The target was an Lrp/AsnC family transcriptional regulator from Sphingomonadales.

Target sequence: MDRIDEAILKHLSINARAPVNQIAGEVGLSPSACTRRIQALEASGHIQGYSARLGLRRLGYSVTAMVDITLGTEVDEDLARFEAAVGQIDGIVECALVSGGYDYRLKVLCRDLDDYERLHREAMGRLPGVVKISSSFVLRSVPTRSEADALFGGAR

Starting nanobody, with both chains numbered sequentially: QVQLVESGGGLVQAGGSLRLSCAVSGRISESSLMGWFRQAPGKEREFVATIIWGGDSTLYADSVKGRFTISRDTAKNMVFLQMNSLKIEDTALYYCAVVSFSAISGGPSESPDDYWGQGTQVTVSS

This is the structural model for those sequences.
């Protein structure tokens, strides 16, 4: 991973649809060399994929909940069972095992609070091993620096 | 500490309207669920309506949808319940509360941080 690879990652993190010719010109490579570097970054796992940023409210999703889950057990088999069950619930879009006062943090997307009530009652309340569910609702998203700015920030 | 004081209850004829108020003392997080619950004699306390304190999202029990409206005034630290088209079945002691979502949905929960008012009586006569 060299400085040219970092520059490529930064350009793609801002606009993944930028033409390879444009990226190549900006980082000082031929288009074919830039393509080979991008393919190598994909093969190595430095690029794990591409996706669109979705306008959730415009798509009818007005509720985002951050949910803290506490389990009653600490053994790996119980964690695996919980994680498998989470994977079957469409409204849960992030799930992280965390350190601290609770075990998992979920991010949940719903159309409205009625939708969240159903998911909470019918799905999350039935997750194996759960002894506490704490819901916090996102009121607004605050703009932050990109991942590339944090990882590769500053002039190079 | 949070304290909640309800007012505006009373006697009203069926089809009438009442507006309940809840004065909140203490600091409430913007993400808190403020709401109204009610308890009729001999029945368990039931959810009526909730609003996210810092936002516009609301949820209503099916039995009151279209008739009741929850609102709040963050500058005055107040929550309101406008009750229209009242029915005899709406007779109950009405509580203002700050609760976890599990108090609404009935899922696994517990919270020593739930706060309840003393209640205000609403009586609907024929």
């Amino acid at each position: 991973m060299d400085r040219i690879d970092e520059a490529i990652l930064k350009h793609l993190s801002i606009n993944a649809r930028a033409p390879v010719n444009q990226i190549a010109g900006e980082v000082g490579l031929s288009p074919s060399a830039c393509t080979r570097r991008i393919q190598a970054l994909e093969a190595s796992g430095h690029i794990q994929g591409y996706s669109a940023r979705l306008g959730l409210r415009r798509l009818g999703y007005s509720v985002t909940a951050m949910v803290d889950i506490t389990l009653g057990t600490e053994v790996d088999e119980d964690l695996a069972r919980f994680e498998a069950a989470v994977g079957q619930i469409d409204g849960i879009v992030e799930c992280a095992l965390v350190s601290g006062g609770y075990d998992y943090r979920l991010k949940v997307l719903c159309r409205d609070l009625d939708d969240y009530e159903r998911l909470h009652r019918e799905a999350m309340g039935r997750l194996p091993g759960v002894v506490k569910i704490s819901s916090s609702f996102v009121l607004r998203s605050v703009p932050t620096r990109s991942e590339a700015d944090a990882l590769f920030g500053g002039a190079r | 500490q949070v304290q909640l004081v309800e007012s505006g209850g009373g006697l009203v004829q069926a089809g009438g309207s009442l507006r309940l108020s809840c004065a909140v003392s203490g600091r409430i997080s913007e993400s808190s669920l403020m709401g109204w619950f009610r308890q009729a004699p001999g029945k368990e306390r039931e959810f009526v309506a909730t609003i996210i304190w810092g936002g516009d999202s609301t949820l209503y029990a099916d039995s009151v949808k279209g008739r009741f409206t929850i609102s709040r005034d963050t500058a005055k630290n107040m929550v309101f319940l406008q009750m229209n088209s009242l029915k005899i079945e709406d007779t109950a002691l009405y509580y203002c509360a700050v609760v976890s979502f599990s108090a609404i949905s009935g899922g696994p929960s517990e919270s020593p941080d739930d706060y309840w008012g003393q209640g205000t009586q609403v009586t609907v006569s024929s």

All structures and outcomes here were predicted by computation, and none was measured in an experiment.

## Trial 1: Positions 101 and 108

With F to L at position 101 and P to Y at position 108, the binder ranked far below the starting design in predicted binding. In the binder's CDR3, F101 had rested against target residues Y116, E117, H120 and F137, and P108 against target G125 and I133. The variant could not be placed reliably on the target, and neither mutation could be blamed alone. The starting sequence remained the working design.

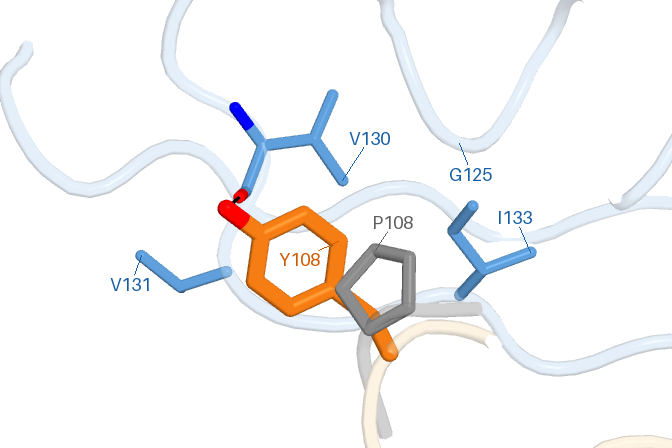
P to Y at position 108 near target G125, V130, V131 and I133, with the old side chain gray, the new one orange and target residues blue. In every panel, a dashed line is a polar contact in that particular model; the discussion ignores those that don't recur across predictions.

## Trial 2: Positions 33, 52, 59 and 109

Mutating L to A at position 33, I to P at 52, L to M at 59 and S to T at 109 produced far weaker predicted binding. Binder L33, I52 and L59 had together covered target L113, D114, E117 and F137, while S109 only grazed target I133. No dependable complex emerged. Lost hydrophobic packing or a proline-distorted CDR2 could have been responsible.

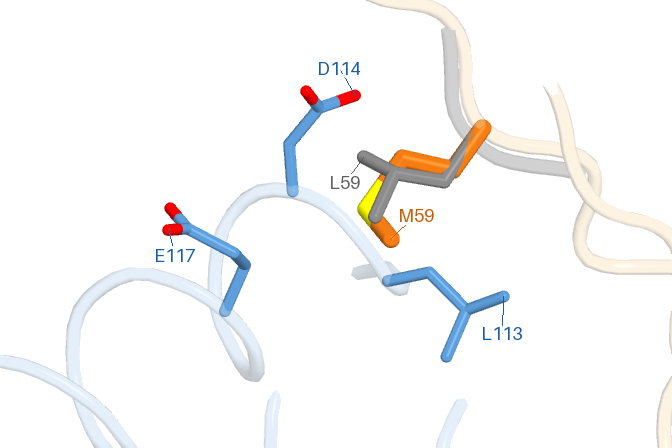
L to M at position 59, overlaid on the earlier design's pose, beside target L113, D114 and E117.

## Trial 3: Positions 52 and 105

The mutations were I to V at position 52 and S to Y at position 105, and the binder's modelled hold became far looser. Binder I52 had touched target L113 and F137, and S105 had hydrogen-bonded to target H120. Valine shortened one side chain and tyrosine greatly enlarged the other, but without a trustworthy structure their effects remained unclear.

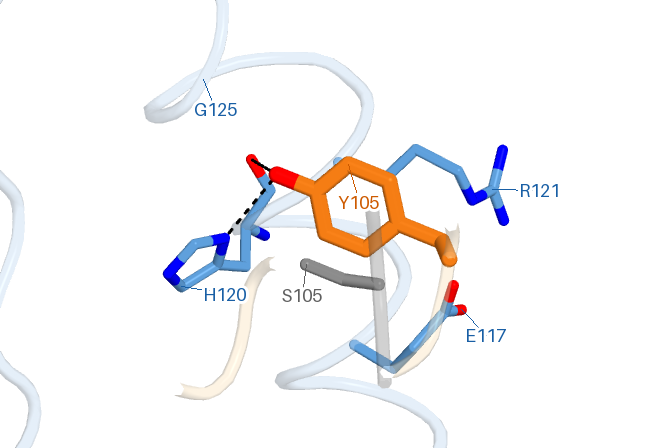
S to Y at position 105, with target E117, H120, R121 and G125.

## Trial 4: Positions 52 and 101

With I to F at position 52 and F to Y at position 101, the predicted association deteriorated sharply. Both original residues had leaned on target F137, and the variant found no convincing placement. Enlarging both may have crowded that patch.

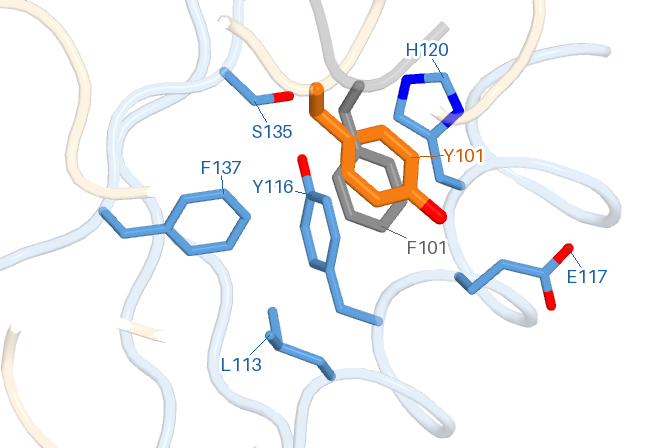
F to Y at position 101, with target L113, Y116, E117, H120, S135 and F137.

## Trial 5: Position 110

E to P at position 110 impaired predicted binding. This CDR3 glutamate had only brushed target K132, which did little to explain why the variant lacked a reliable placement. Proline removed a charge and a backbone NH while restricting the loop, and any of these could have mattered.

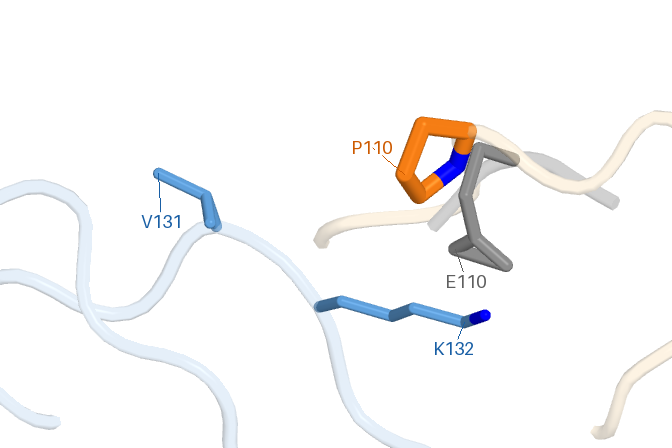
E to P at position 110, near target V131 and K132.

## Trial 6: Positions 30 and 31

The predicted effect of E to L at position 30 and S to D at position 31, judged against the working design, was an improvement in binding. In CDR1, L30 kept the glutamate's packing against target L139 but gave up its salt bridge to target R140. Binder D31, like the serine, lightly touched target F137 and L139, and it also reached S136. Elsewhere, binder S105 stopped packing against target H120.

Leucine plausibly suited the hydrophobic L139 better, although neither mutation was tested alone. Both entered the working design.

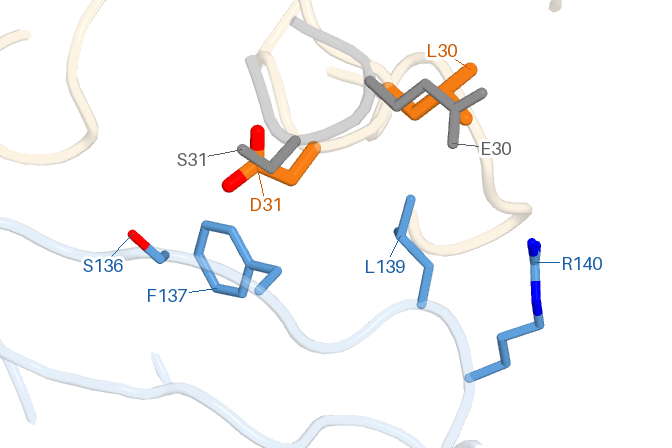
E to L at position 30 and S to D at position 31, with target S136, F137, L139 and R140.

## Trial 7: Position 101

With F to I at position 101, the binder ranked above the working design in predicted binding. Isoleucine retained contact with target Y116, E117 and H120 but no longer reached F137. Binder D31 gained a hydrogen bond to the backbone of target F137, and binder S105 settled against target H120 and R121. Meanwhile, binder I52 and S57 lost their packing against target L113, and binder K65 lost its salt bridge to target D114.

The smaller, branched side chain may have let the binder sit differently against the target helix, which would explain such scattered changes. The mutation was carried forward.

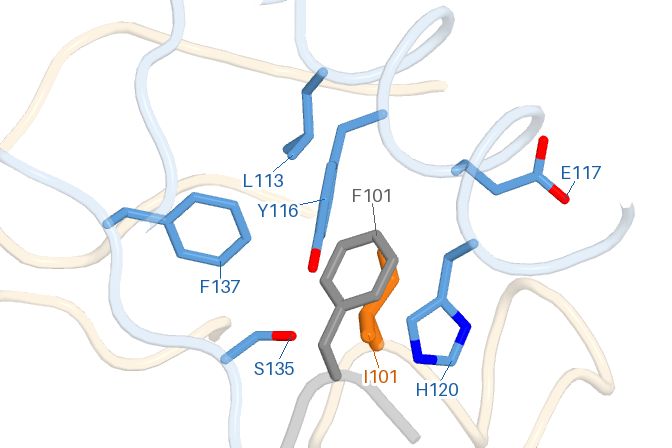
F to I at position 101, with target L113, Y116, E117, H120, S135 and F137.

## Trial 8: Position 100

S to T at position 100 produced essentially unaltered predicted binding. Neither side chain made lasting contact with the target, so the extra methyl group apparently had little to act on. The working design kept serine.

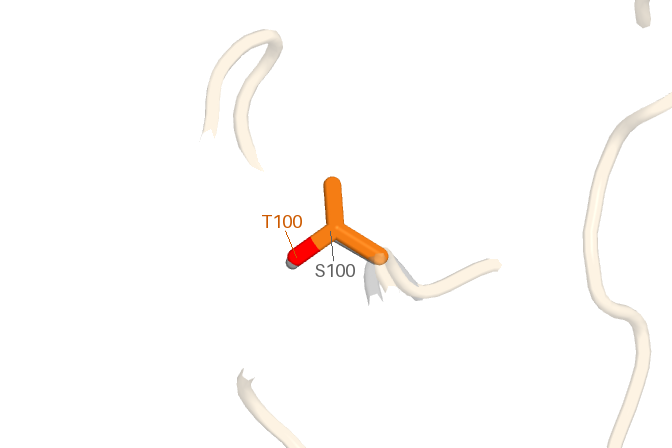
S to T at position 100, with no target residue close enough to draw.

## Trial 9: Position 109

The mutation was S to V at position 109, and the modelled hold stayed about the same. Both residues merely skimmed target I133, suggesting that added hydrophobicity offered little without closer packing. Valine was not adopted.

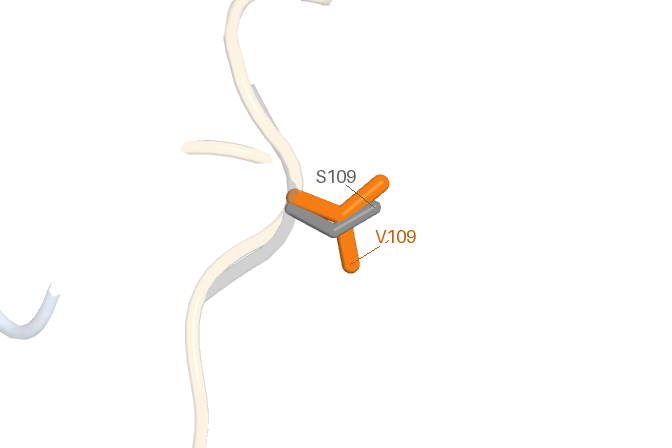
S to V at position 109, with no target residue near enough to show.

## Trial 10: Position 33

With L to W at position 33, the computed association deteriorated severely. This CDR1 leucine had lain against target F137, whereas the tryptophan variant had no well-defined position on the target. The loss belonged to this mutation alone, and a likely reading was that the large indole ring fitted poorly where leucine had sat.

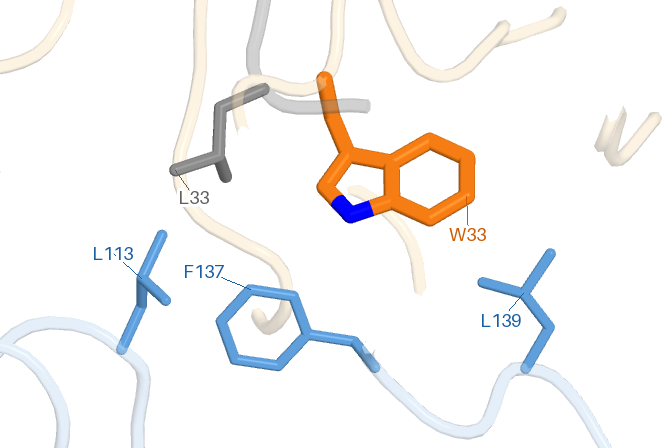
L to W at position 33, with target L113, F137 and L139.

## Trial 11: Positions 59, 101, 102 and 109

Together, L to H at position 59, I to L at 101, S to Q at 102 and S to P at 109 impaired predicted binding. Binder H59 kept leucine's contacts and added a hydrogen bond to target D114. Binder L101 met the same residues as isoleucine, Q102 still just touched target H120, and P109 formed a backbone hydrogen bond with target I133.

Elsewhere, binder S57 gained packing against target L113, and P108 against target V130. However, binder S105 and P108 lost packing against target H120, and P108 also left target M124. Those losses along the helix may have outweighed the new hydrogen bonds. The mutations were dropped.

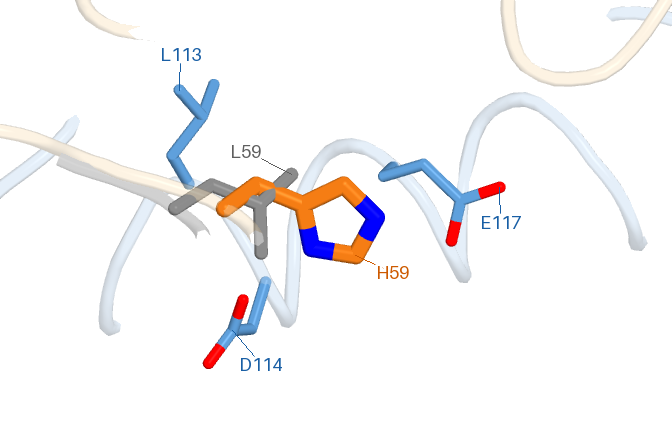
L to H at position 59, with target L113, D114 and E117.

## Trial 12: Positions 101 and 105

The effect of I to W at position 101 and S to R at position 105 was a large reduction in predicted binding. Binder I101 and S105 had together covered target Y116, E117, H120 and R121, with the serine hydrogen-bonded to H120. No credible complex was obtained. Tryptophan may have been too bulky where isoleucine had outperformed phenylalanine, but the pairing left arginine's own effect unknown.

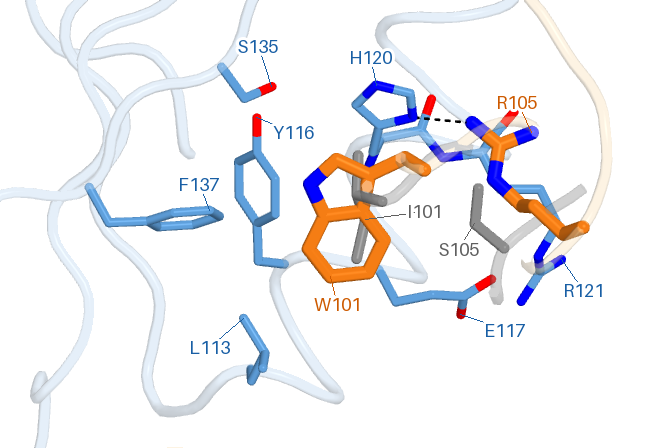
I to W at position 101 and S to R at position 105, with target residues including Y116, E117, H120 and R121.

## Trial 13: Positions 58, 102, 105 and 109

With T to I at position 58, S to Y at 102, S to N at 105 and S to P at 109, the binder ranked far below the working design in predicted binding. Binder positions 58 and 102 stayed in only glancing contact with target L113 and H120, respectively. Binder N105 no longer packed against target H120, but kept the hydrogen bond to it and added one to the backbone of target E117. Binder P109 again bonded to the backbone of target I133.

Binder P108 lost its packing against target M124, as did E110 against target S135, and S111 lost a backbone hydrogen bond to target S134. Local gains seemed to have come at the expense of the rest of CDR3, and nothing was retained.

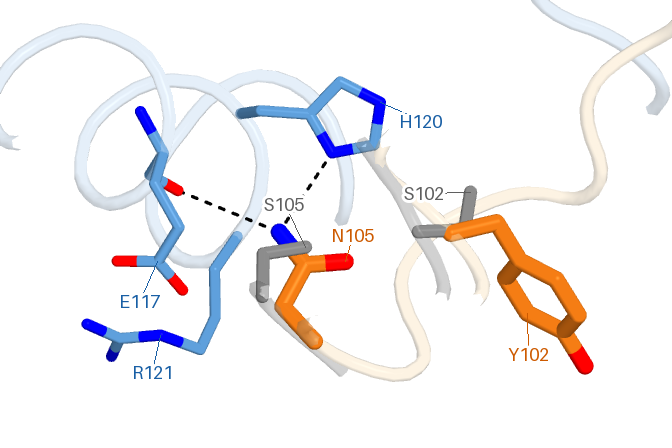
S to N at position 105 and S to Y at position 102, with target E117, H120 and R121.

## Trial 14: Positions 33 and 57

L to R at position 33 and S to G at position 57 produced far weaker predicted binding. Binder L33 had packed against target F137, while S57 only grazed target V63 and L113. The variant's placement was too uncertain to read. A charge beside the hydrophobic patch was a plausible cause, though glycine might also have loosened CDR2.

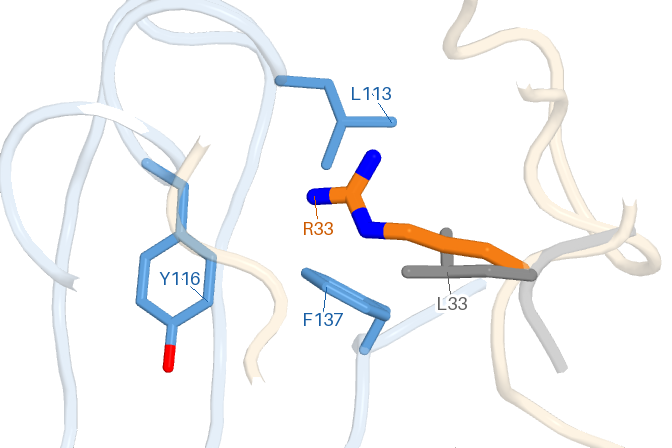
L to R at position 33, overlaid on the earlier design's pose, with target L113, Y116 and F137.

## Trial 15: Positions 31, 34, 105 and 112

The mutations were D to S at position 31, M to I at 34, S to R at 105 and P to D at 112, and the binder's predicted hold became tighter. Binder R105 gave up serine's contacts with target H120 and formed salt bridges with target D114 and E117, despite lying near the like-charged target R121. The restored S31 packed against target S136 and F137 without aspartate's hydrogen bond. Binder position 34 still made no steady contact, while D112 newly brushed target S134.

Binder I101 also gained packing against target L113, and I104 against target E117, while S111 lost its backbone hydrogen bond to target S134. The salt bridges offered an attractive explanation, but no variant isolated arginine, which had also been part of the unsuccessful pair in trial 12. All four mutations were kept.

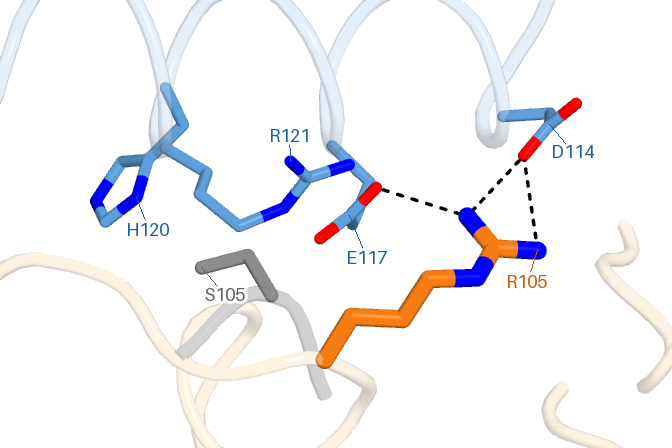
S to R at position 105, with target D114, E117, H120 and R121.

## What the predictions favored

The design from trial 15 was the best overall, with far better predicted binding than the start and a moderately confident modelled interface. It differed from the start by L30, I34, I101, R105 and D112.

Final sequence: QVQLVESGGGLVQAGGSLRLSCAVSGRISLSSLIGWFRQAPGKEREFVATIIWGGDSTLYADSVKGRFTISRDTAKNMVFLQMNSLKIEDTALYYCAVVSISAIRGGPSESDDDYWGQGTQVTVSS

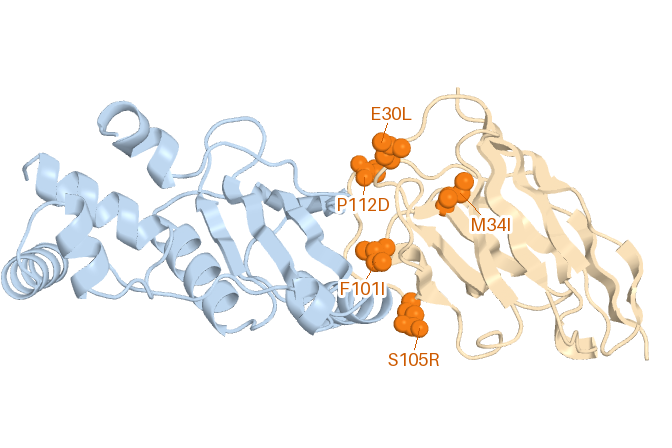
The final complex, with the target pale blue, the binder pale orange and side chains that differ from the start as orange spheres.

The predictions favored medium-sized aliphatic side chains at binder positions 30, 33, 52, 59 and 101, covering target L113, Y116, F137 and L139. The clearest evidence came from single mutations: isoleucine beat phenylalanine at 101, and leucine far outperformed tryptophan at 33. With less certainty, they favored arginine at binder position 105, facing the target's acidic D114 and E117.

Further along the final CDR3, P108 rested against target H120, G125 and I133, E110 hydrogen-bonded to target H120 and S135, and S111 paired with the backbone of target I133. This stretch appeared worth preserving, whereas the small substitutions at binder positions 100 and 109 brought no gain.

The predictions disfavored proline at binder position 110 and, mostly on evidence from combined mutations, replacing L33 or putting aromatic residues at 52, 101, 105 or 108. Extra hydrogen bonds did not improve predicted binding in the variants that also lost CDR3 packing against the target helix around M124.